A nanobody and its variants against a P-II nitrogen regulator

The starting design was a nanobody (VHH) with no reliable predicted placement on its target, a P-II family nitrogen regulator from Nitrososphaerota. Every structure and binding outcome described here was computed rather than measured.

The target sequence was: MAGEKMNLPFEVSYSEKPSKQSKGMKRLAVIVKPENLDSMISSLREMGLEATIYDVRGAGKEKQRVASGRGSGTSDLGYTTRKVVATVVKSDDVDQVVEKMKTALAGDKAVVMISQVDDLVMI

The starting nanobody was: QLQLVESGGGLVQAGGSMRLSCAASATIFSLDLGWHRQAPGKQRELVAKIDFDDTDYDDSVKGRFTISRDNTKNTVYLQMNSLKVEDTAVYYCAASAVFSLSGPRWGQGTQVTVSS

Predicted complex (target, then binder):
């Protein structure tokens, strides 16, 4: 059923690029602490890239808020404040852009989500 | 903000050659790049573009013009050979990130005049 199956794998032996893959693009979404936002945006601008910024909260750190269900009167699930900085780049550029992102973090750690972009259309 | 500056234009005899350069204020390795031109009284038209290793040319310049890039110098080039009077125009460099909310950036243009 899936259209991906008919779009078989491939082979670099194709002499013509399929229209669906003509751009070879990846979405990069890096999750950073708020204090690293400005340096991240500046680094992307140095590369001529534009980005979108999302205000998010991370969940998954253990804070032990309501161990017995009778804890404090307020429940704190340990949400952390983060920013997602997202852009789209050519697949060939991913490694260089990720390296620039690492430099912008100045030793802090971050998660970068990398996903395929089938098309990017201006309307 | 990305800035583009064209250079290399001028006066050249028909049949001659000329190379245009476009210097970018940011790294260009991730950008889509192209050259356009505008002759007097005509609309701006695409001349050549480069996307990854793929180049594409307007039919009127195929075989005579070559677009190339030097990522270490953040510069894109247009080598123009076998120039004709019809190639007389202001030539503009254009660049855009693949993802752009602001659209492509243009240089100020460089005049190319081909005399017979």
């Amino acid at each position: 059923m899936a259209g991906e199956k008919m779009n078989l794998p491939f082979e670099v032996s194709y002499s013509e690029k399929p229209s669906k893959q003509s751009k070879g693009m990846k979405r990069l979404a890096v999750i950073v602490k708020p204090e690293n936002l400005d340096s991240m945006i500046s680094s992307l601008r140095e590369m001529g890239l534009e980005a979108t910024i999302y205000d998010v909260r991370g969940a998954g750190k253990e804070k032990q808020r309501v161990a017995s269900g009778r804890g404090s009167g307020t429940s704190d699930l340990g949400y952390t404040t983060r920013k997602v900085v997202a852009t789209v780049v050519k697949s060939d550029d991913v490694d260089q852009v990720v390296e620039k992102m690492k430099t912008a973090l100045a030793g802090d750690k971050a998660v970068v989500m990398i996903s395929q972009v089938d098309d990017l259309v201006m309307i | 903000q990305l800035q583009l500056v064209e250079s290399g234009g001028g006066l050249v005899q028909a049949g001659g050659s000329m190379r245009l350069s476009c210097a970018a204020s940011a790294t260009i390795f991730s950008l889509d790049l192209g050259w356009h031109r505008q002759a007097p009284g005509k609309q701006r038209e695409l001349v050549a573009k480069i996307d990854f290793d793929d180049t594409d040319y307007d039919d009127s310049v195929k075989g005579r013009f070559t677009i190339s890039r030097d990522n270490t110098k953040n510069t894109v080039y247009l080598q123009m050979n076998s120039l004709k009077v019809e190639d007389t125009a202001v030539y503009y460099c254009a660049a855009s990130a693949v993802f752009s909310l602001s659209g492509p950036r243009w240089g100020q243009g460089t005049q190319v005049t081909v005399s017979s």

Residues are numbered sequentially along each chain, without an antibody numbering scheme, and belong to the binder unless marked as the target's. CDR1, CDR2 and CDR3 are the nanobody's variable loops. Each variant was built on the running best, initially the starting design, and compared with it.

L31F replaced a CDR1 leucine with an aromatic ring. Without a settled pose, the leucine had no assignable partners. In terms of predicted binding, the swap was a step backward. The variant also lacked a dependable placement, so contacts could not explain the loss.

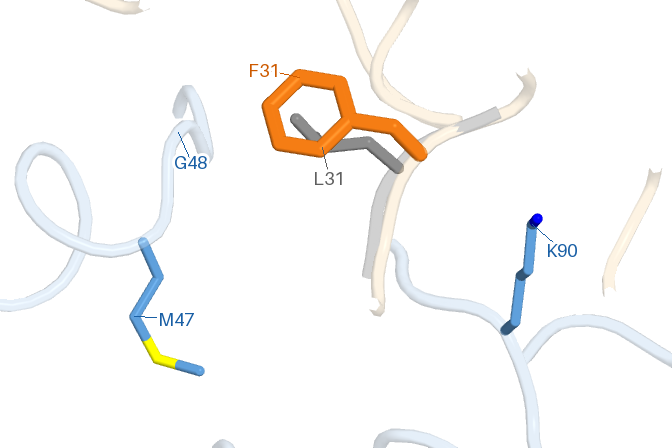
L31F near target M47, G48 and K90, with the old side chain in gray, the new one in orange and the target's residues in blue. Here and below, any dashes link polar atoms that lie close in one sampled model; the discussion ignores those that don't recur across predictions.

L31W tried a larger ring in place of the same leucine. As a result, predicted affinity was lost, and the pose remained uncertain. Both aromatic swaps had fared poorly, which suggested that extra bulk at position 31 did not help this design.

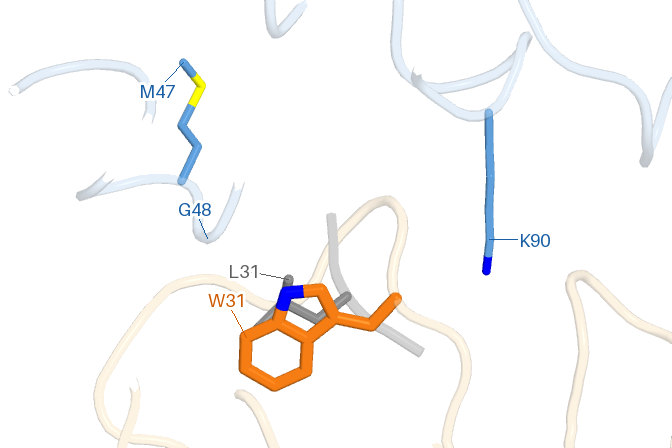
L31W near target M47, G48 and K90.

D51Y exchanged a negatively charged CDR2 aspartate, also without known partners, for a tyrosine. The swap impaired modelled binding. No trustworthy pose emerged to show whether the missing charge or the added bulk was responsible.

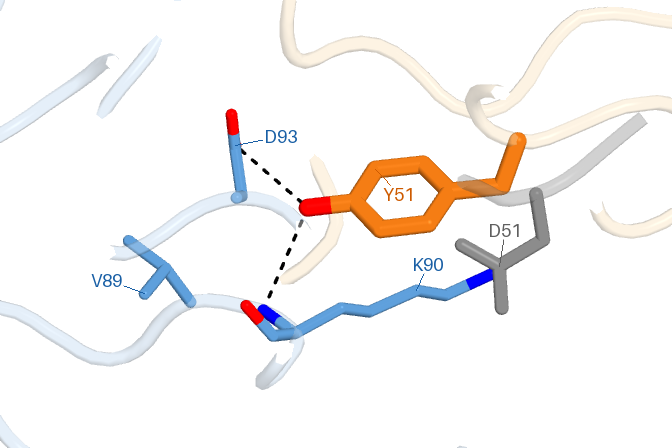
D51Y near target V89, K90 and D93, with the old binder laid onto the new pose.

S30M+F52G lengthened a CDR1 side chain and removed a CDR2 ring, neither of which had defined contacts. Predicted affinity improved greatly, and this variant became the running best. The nanobody now had a definite pose, with M30 lying against target M47, L49, D93, Q96 and V97, and G52 grazing target K90. Methionine may have supplied useful hydrophobic contact, or losing the phenylalanine may have cleared an obstruction. Because the swaps came together, neither could be given the credit.

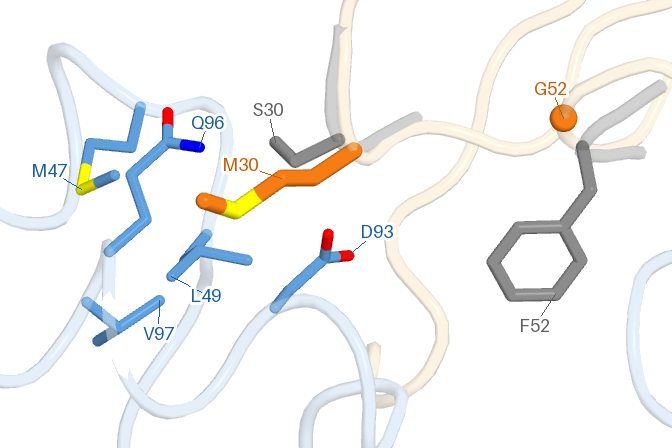
S30M+F52G with target M47, L49, D93, Q96 and V97, the old binder laid onto the new pose.

L101P changed a CDR3 leucine that rested on target T52 and hydrogen-bonded through its backbone to target E50. With the swap applied, predicted binding went up, and the proline was carried forward. P101 sat against target E50 in a shifted pose, where V98 gained contact with target V88 and V89 while F99 left target T52. Proline restricts the backbone, so it may have held the loop in a shape suited to those strand valines.

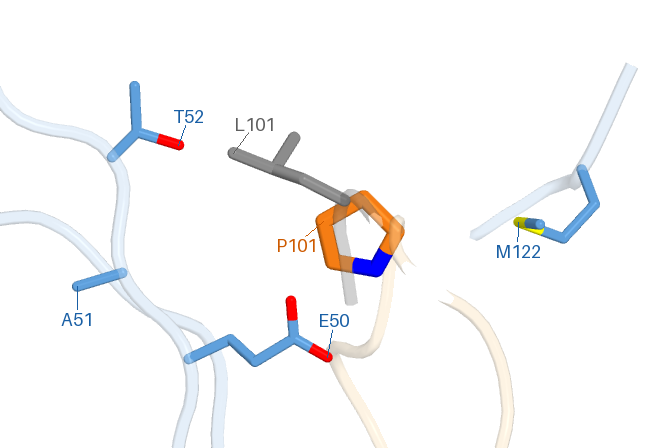
L101P beside target E50, A51, T52 and M122.

F99T+P101K replaced that proline along with a phenylalanine nestled among target E50, A51, T87, V88 and L120. In terms of computed binding, the pair was a large step backward, and the nanobody could no longer be placed reliably. Removing a ring from a largely hydrophobic patch was a plausible cause, although the lysine or the loss of proline's stiffness could also have contributed.

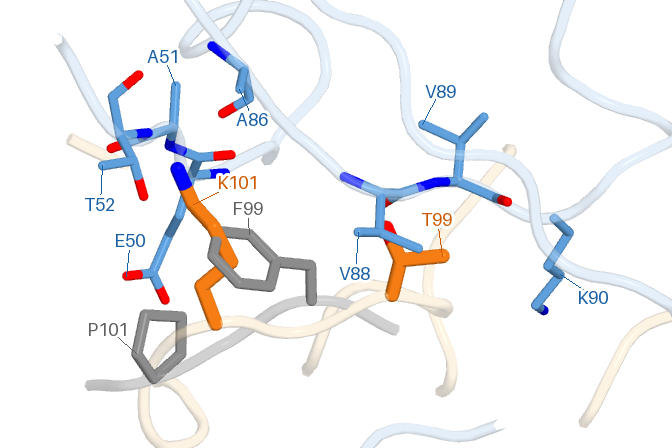
F99T+P101K laid onto the earlier design's pose, near target E50, A51, T52 and V88.

T27Y+D32G altered two polar CDR1 residues. T27 had hydrogen-bonded to the backbone of target E46 through both its side chain and its own backbone, and D32 had formed a salt bridge with target K90. Predicted affinity was gained, making this the running best. As the pose adjusted, Y27 kept the bond between backbones and lay against target E46 and M47, while G32 only brushed target F10. The ring's broader contact may have helped, though its share was not isolated. The pair could evidently afford to lose the salt bridge.

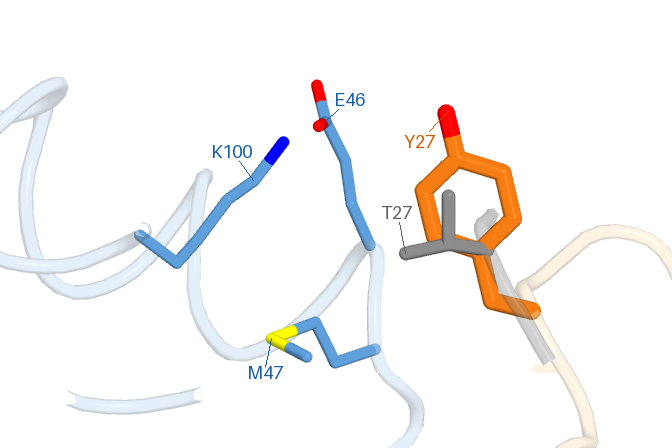
T27Y beside target E46, M47 and K100.

Y27T+P101L restored two starting residues, removing the tyrosine from target E46 and M47 and the proline from target E50. The pair impaired predicted binding. T27 merely skimmed target E46, M47 and G48, without the backbone bond, while L101 recovered its earlier contacts. In the altered pose A97 met target L49 and F99 returned to target T52, but A26 slipped from target E46 and V98 from target V89. The result agreed with proline's earlier benefit and left tyrosine's contribution open.

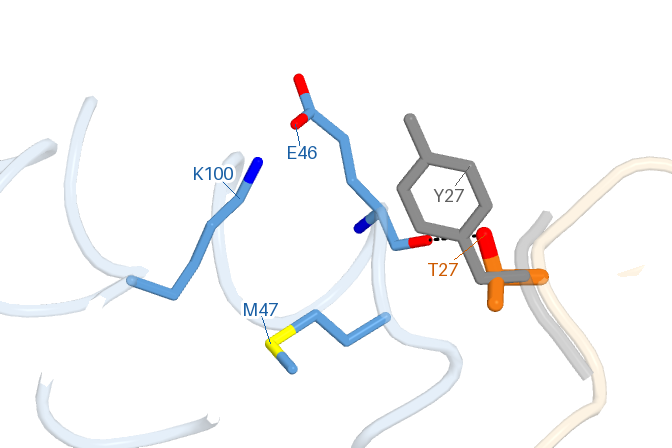
Y27T beside target E46, M47 and K100.

Y27N+S96K replaced the same tyrosine together with a CDR3 serine that had no consistent partner. Predicted affinity was about retained, and the running best stayed in place. N27 preserved the backbone bond to target E46, and K96 lightly touched target Y14. The pose moved, bringing A97 onto target L49 and taking V98 off target V89. The backbone bond may have mattered more than the ring, unless the lysine masked a loss.

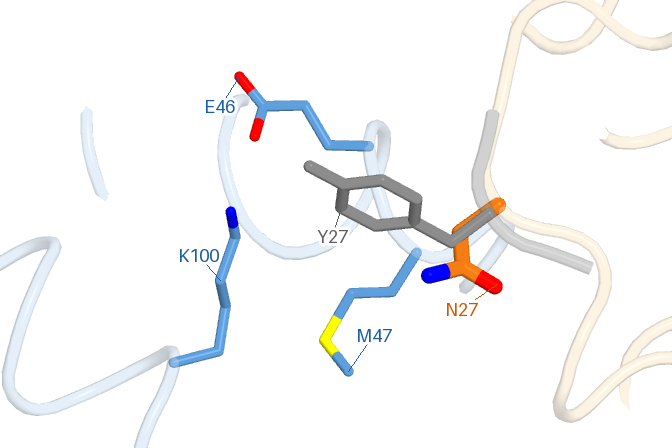
Y27N beside target E46, M47 and K100.

V98Y enlarged a CDR3 valine that lay along target V88, V89 and K90. With this swap, modelled binding went down. The tyrosine reached target M25 and kept target K90 but left both valines. The binder shifted, with framework H36 hydrogen-bonding to the backbone of target L8 and A97 meeting target L49, yet these additions did not compensate. A compact, branched side chain probably fitted the strand better than a long ring.

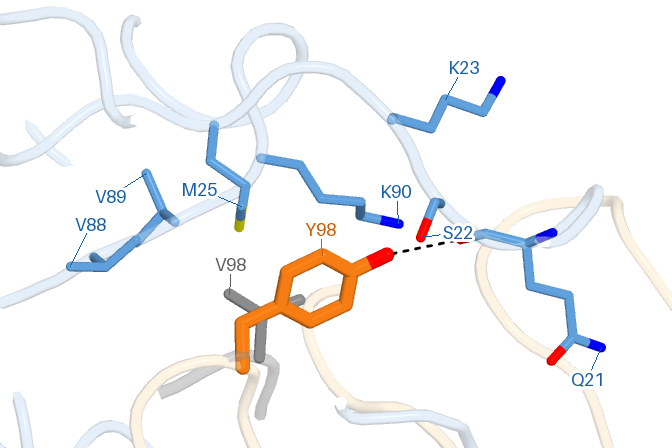
V98Y among target M25, V88, V89 and K90.

A94R put a long, positively charged side chain at the base of CDR3, where alanine had touched target P9. In terms of predicted binding, it was neither a gain nor a loss, and it was not kept. The pose changed and the arginine found no lasting partner, suggesting that the alanine's contact had contributed little.

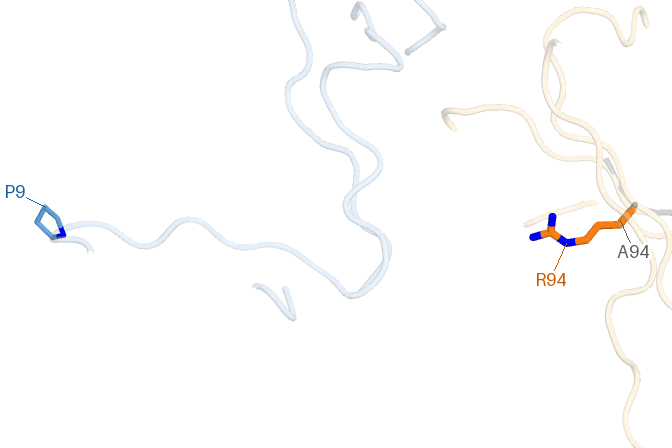
A94R near target P9.

M30N+G32E replaced the methionine resting on target M47, L49, D93 and V97 and the glycine brushing target F10. As a result, computed affinity was essentially unchanged, so the running best stood. N30 hydrogen-bonded to the backbone of target M47 and touched target D93, while E32 lay against target F10. In the new pose Y27 reached target K100, and F29 settled on target D93 and V97. These neighbors may have made up for the methionine's lost contacts.

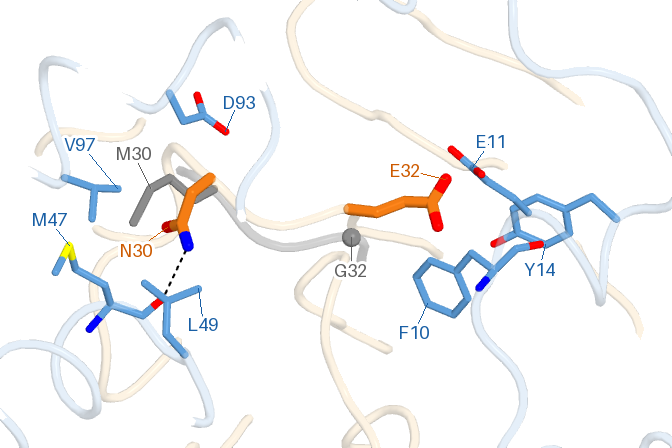
M30N+G32E with target F10, M47, L49, D93 and V97.

M30R placed a positive charge where that methionine met its mostly hydrophobic partners. The swap severely impaired predicted binding, even though R30 formed a salt bridge with target D93 and a hydrogen bond to target Q96. The binder moved, and both A26's contact and Y27's backbone bond with target E46 disappeared. Accommodating the long, charged side chain probably pulled CDR1 off its seat, showing how an attractive local pairing can carry a cost elsewhere.

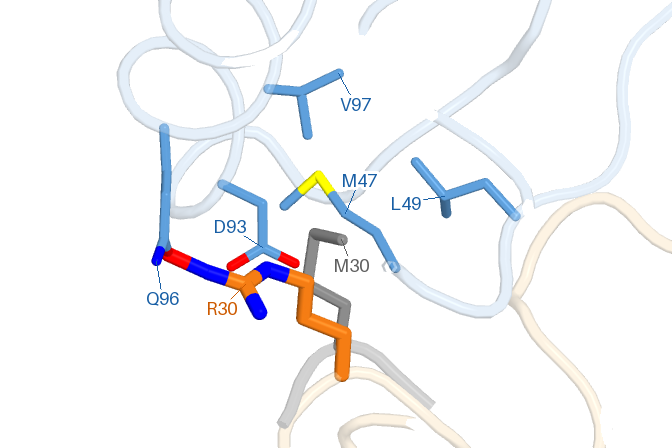
M30R among target M47, L49, D93, Q96 and V97.

A26H enlarged a CDR1 alanine that sat against target E46. Predicted affinity diminished relative to the running best. The histidine contacted target R45 and E46, and a shift in pose brought A97 onto target L49. These contacts did not explain the decline, although the ring may have been awkward to fit so close to the helix.

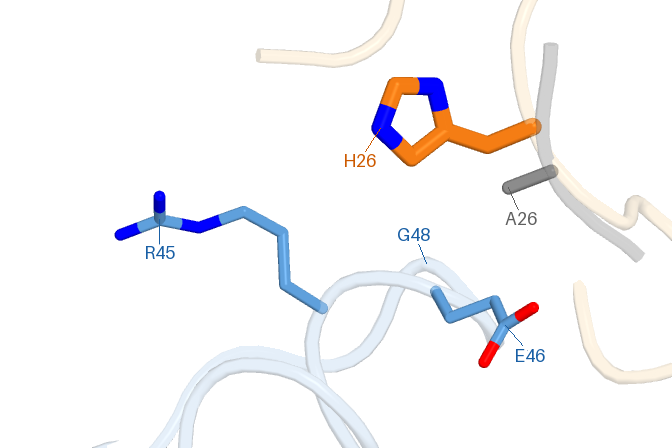
A26H beside target R45, E46 and G48.

G32A+K49V changed two residues next to target F10, which the glycine had grazed and the CDR2 lysine had leaned on. With both applied, expected binding stayed about flat, and neither was carried forward. A32 met target P9, and V49 met target M6. The rearranged binder also brought L46 and D56 to target M6, and P101 to target F10. This loop near the target's amino terminus seemed to accept different arrangements with little preference.

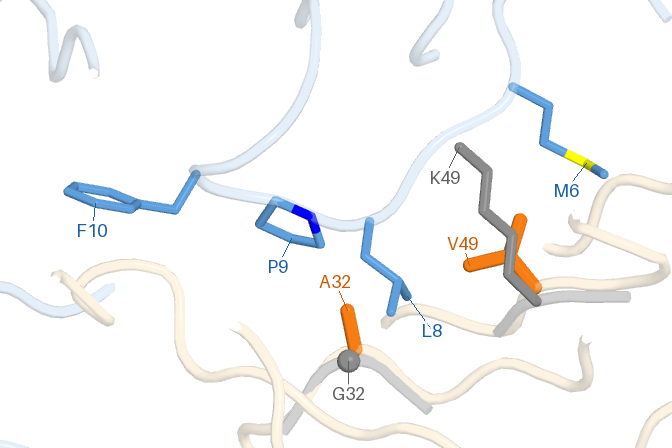
G32A+K49V with target M6, L8, P9 and F10.

A97Y added a ring to a CDR3 position that had only skimmed target G48 and L49. In terms of modelled binding, it was neither an advance nor a setback, and the alanine stayed. Y97 lay against target L49, V89 and K90 and hydrogen-bonded to target D93 and the backbone of target K90. The pose also shifted to let Q1 touch and hydrogen-bond to target R45. The contacts alone did not explain why so much added interaction brought no benefit.

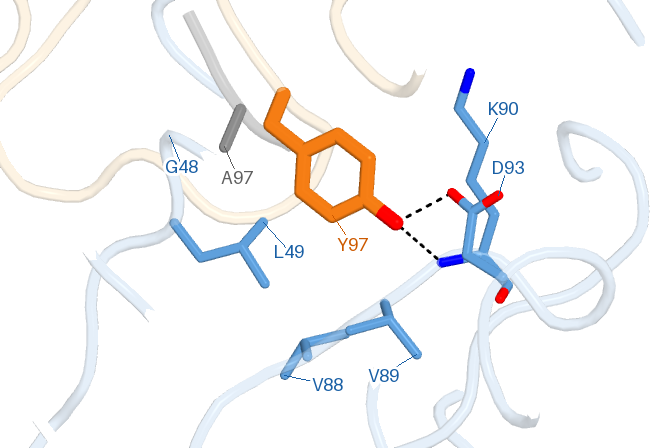
A97Y among target L49, V89, K90 and D93.

M30S returned the starting serine in place of the methionine on target M47, L49, D93 and V97. As a result, predicted affinity was gained, and this variant became the running best. S30 touched only target D93, but Y27 gained target K100 and F29 gained target V97 and K100. A small residue probably let the neighboring rings settle against the helix. In hindsight, this pointed to F52G as the useful half of S30M+F52G, although it was never tried alone and the surrounding sequence had since changed.

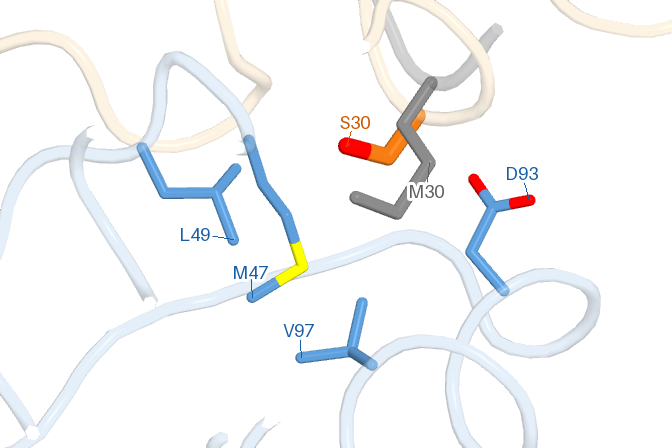
M30S beside target M47, L49, D93 and V97.

F29T removed the CDR1 ring that now lay among target M47, Q96, V97 and K100. The swap impaired computed binding. T29 offered only a hydrogen bond to target Q96, and Y27 lost target K100 as the pose moved. A small polar side chain apparently could not replace a broad nonpolar face spanning the target's helices.

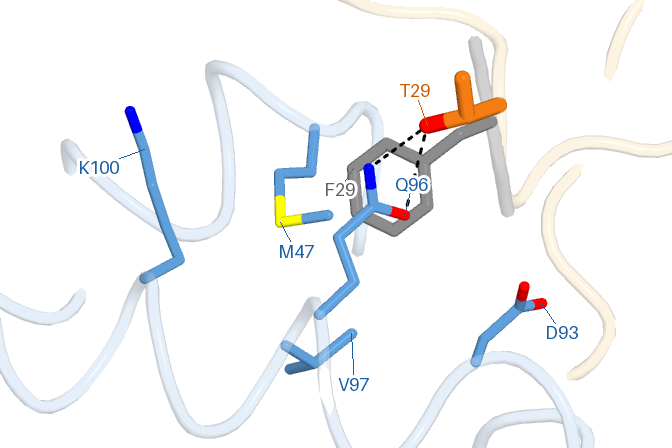
F29T among target M47, Q96, V97 and K100.

A26G removed the methyl group from an alanine that by then made only light contact with target R45, E46, M47 and G48. Predicted affinity diminished sharply. G26 just grazed target E46, and in the displaced pose Y27 no longer lay against that residue, F29 left target K100 and S96 left target F10. Glycine gives the backbone much more freedom, so the alanine may have mattered mainly by maintaining the shape of CDR1.

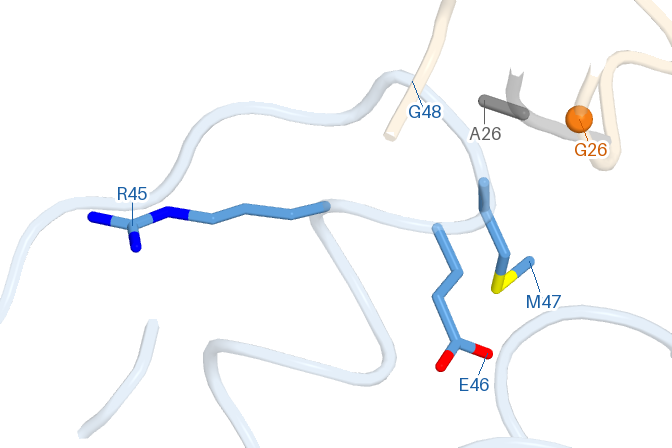
A26G beside target R45, E46, M47 and G48.

The best design overall was the one produced by M30S. It differed from the start by T27Y+D32G+F52G+L101P, had a confidently modelled interface and was predicted to bind far better.

Its sequence was: QLQLVESGGGLVQAGGSMRLSCAASAYIFSLGLGWHRQAPGKQRELVAKIDGDDTDYDDSVKGRFTISRDNTKNTVYLQMNSLKVEDTAVYYCAASAVFSPSGPRWGQGTQVTVSS

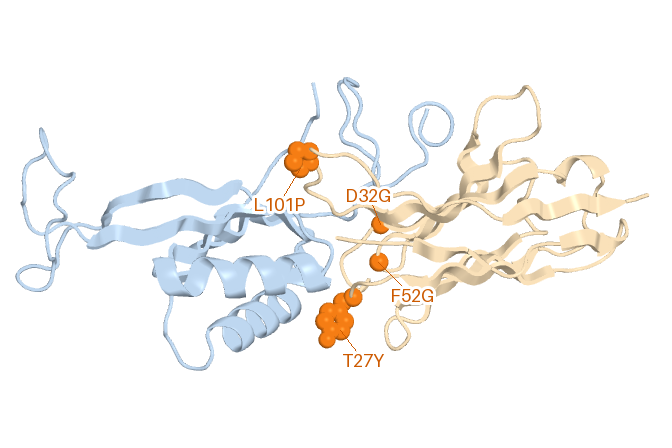
The whole final complex, with the target in pale blue, the binder in pale orange and the side chains that differ from the start as orange spheres.

The predictions favored a binder that covered the target's helices with CDR1 and its strands with CDR3. On the helices, they favored an aromatic F29 against target M47, Q96, V97 and K100, and a backbone hydrogen bond from position 27 to target E46. Tyrosine served well at 27, though its ring was not shown to be essential. Small neighbors supported this arrangement: alanine at 26 did better than histidine or glycine, and serine at 30 did better than methionine, with arginine far behind.

On the strands, the predictions favored a compact V98 against target V88 and V89, a hydrophobic ring at 99 against target A51, V88 and L120, and proline at 101 beside target E50, which also took hydrogen bonds from S100 and S102. In CDR2, the best design paired D51 with target K90 in a salt bridge and had a glycine at 52.

The changes to avoid, by these predictions, were aromatic bulk at 26 or 98, glycine at 26, arginine at 30, loss of the ring at 29, and replacing F99 and P101 together. Rings at 31 and 51 were also unfavorable, though tried only on the starting design. Extra contacts from position 97 or with the target's amino-terminal loop brought no predicted gain. This target appeared to reward side chains that let both loops stay seated more than those that simply reached additional surface.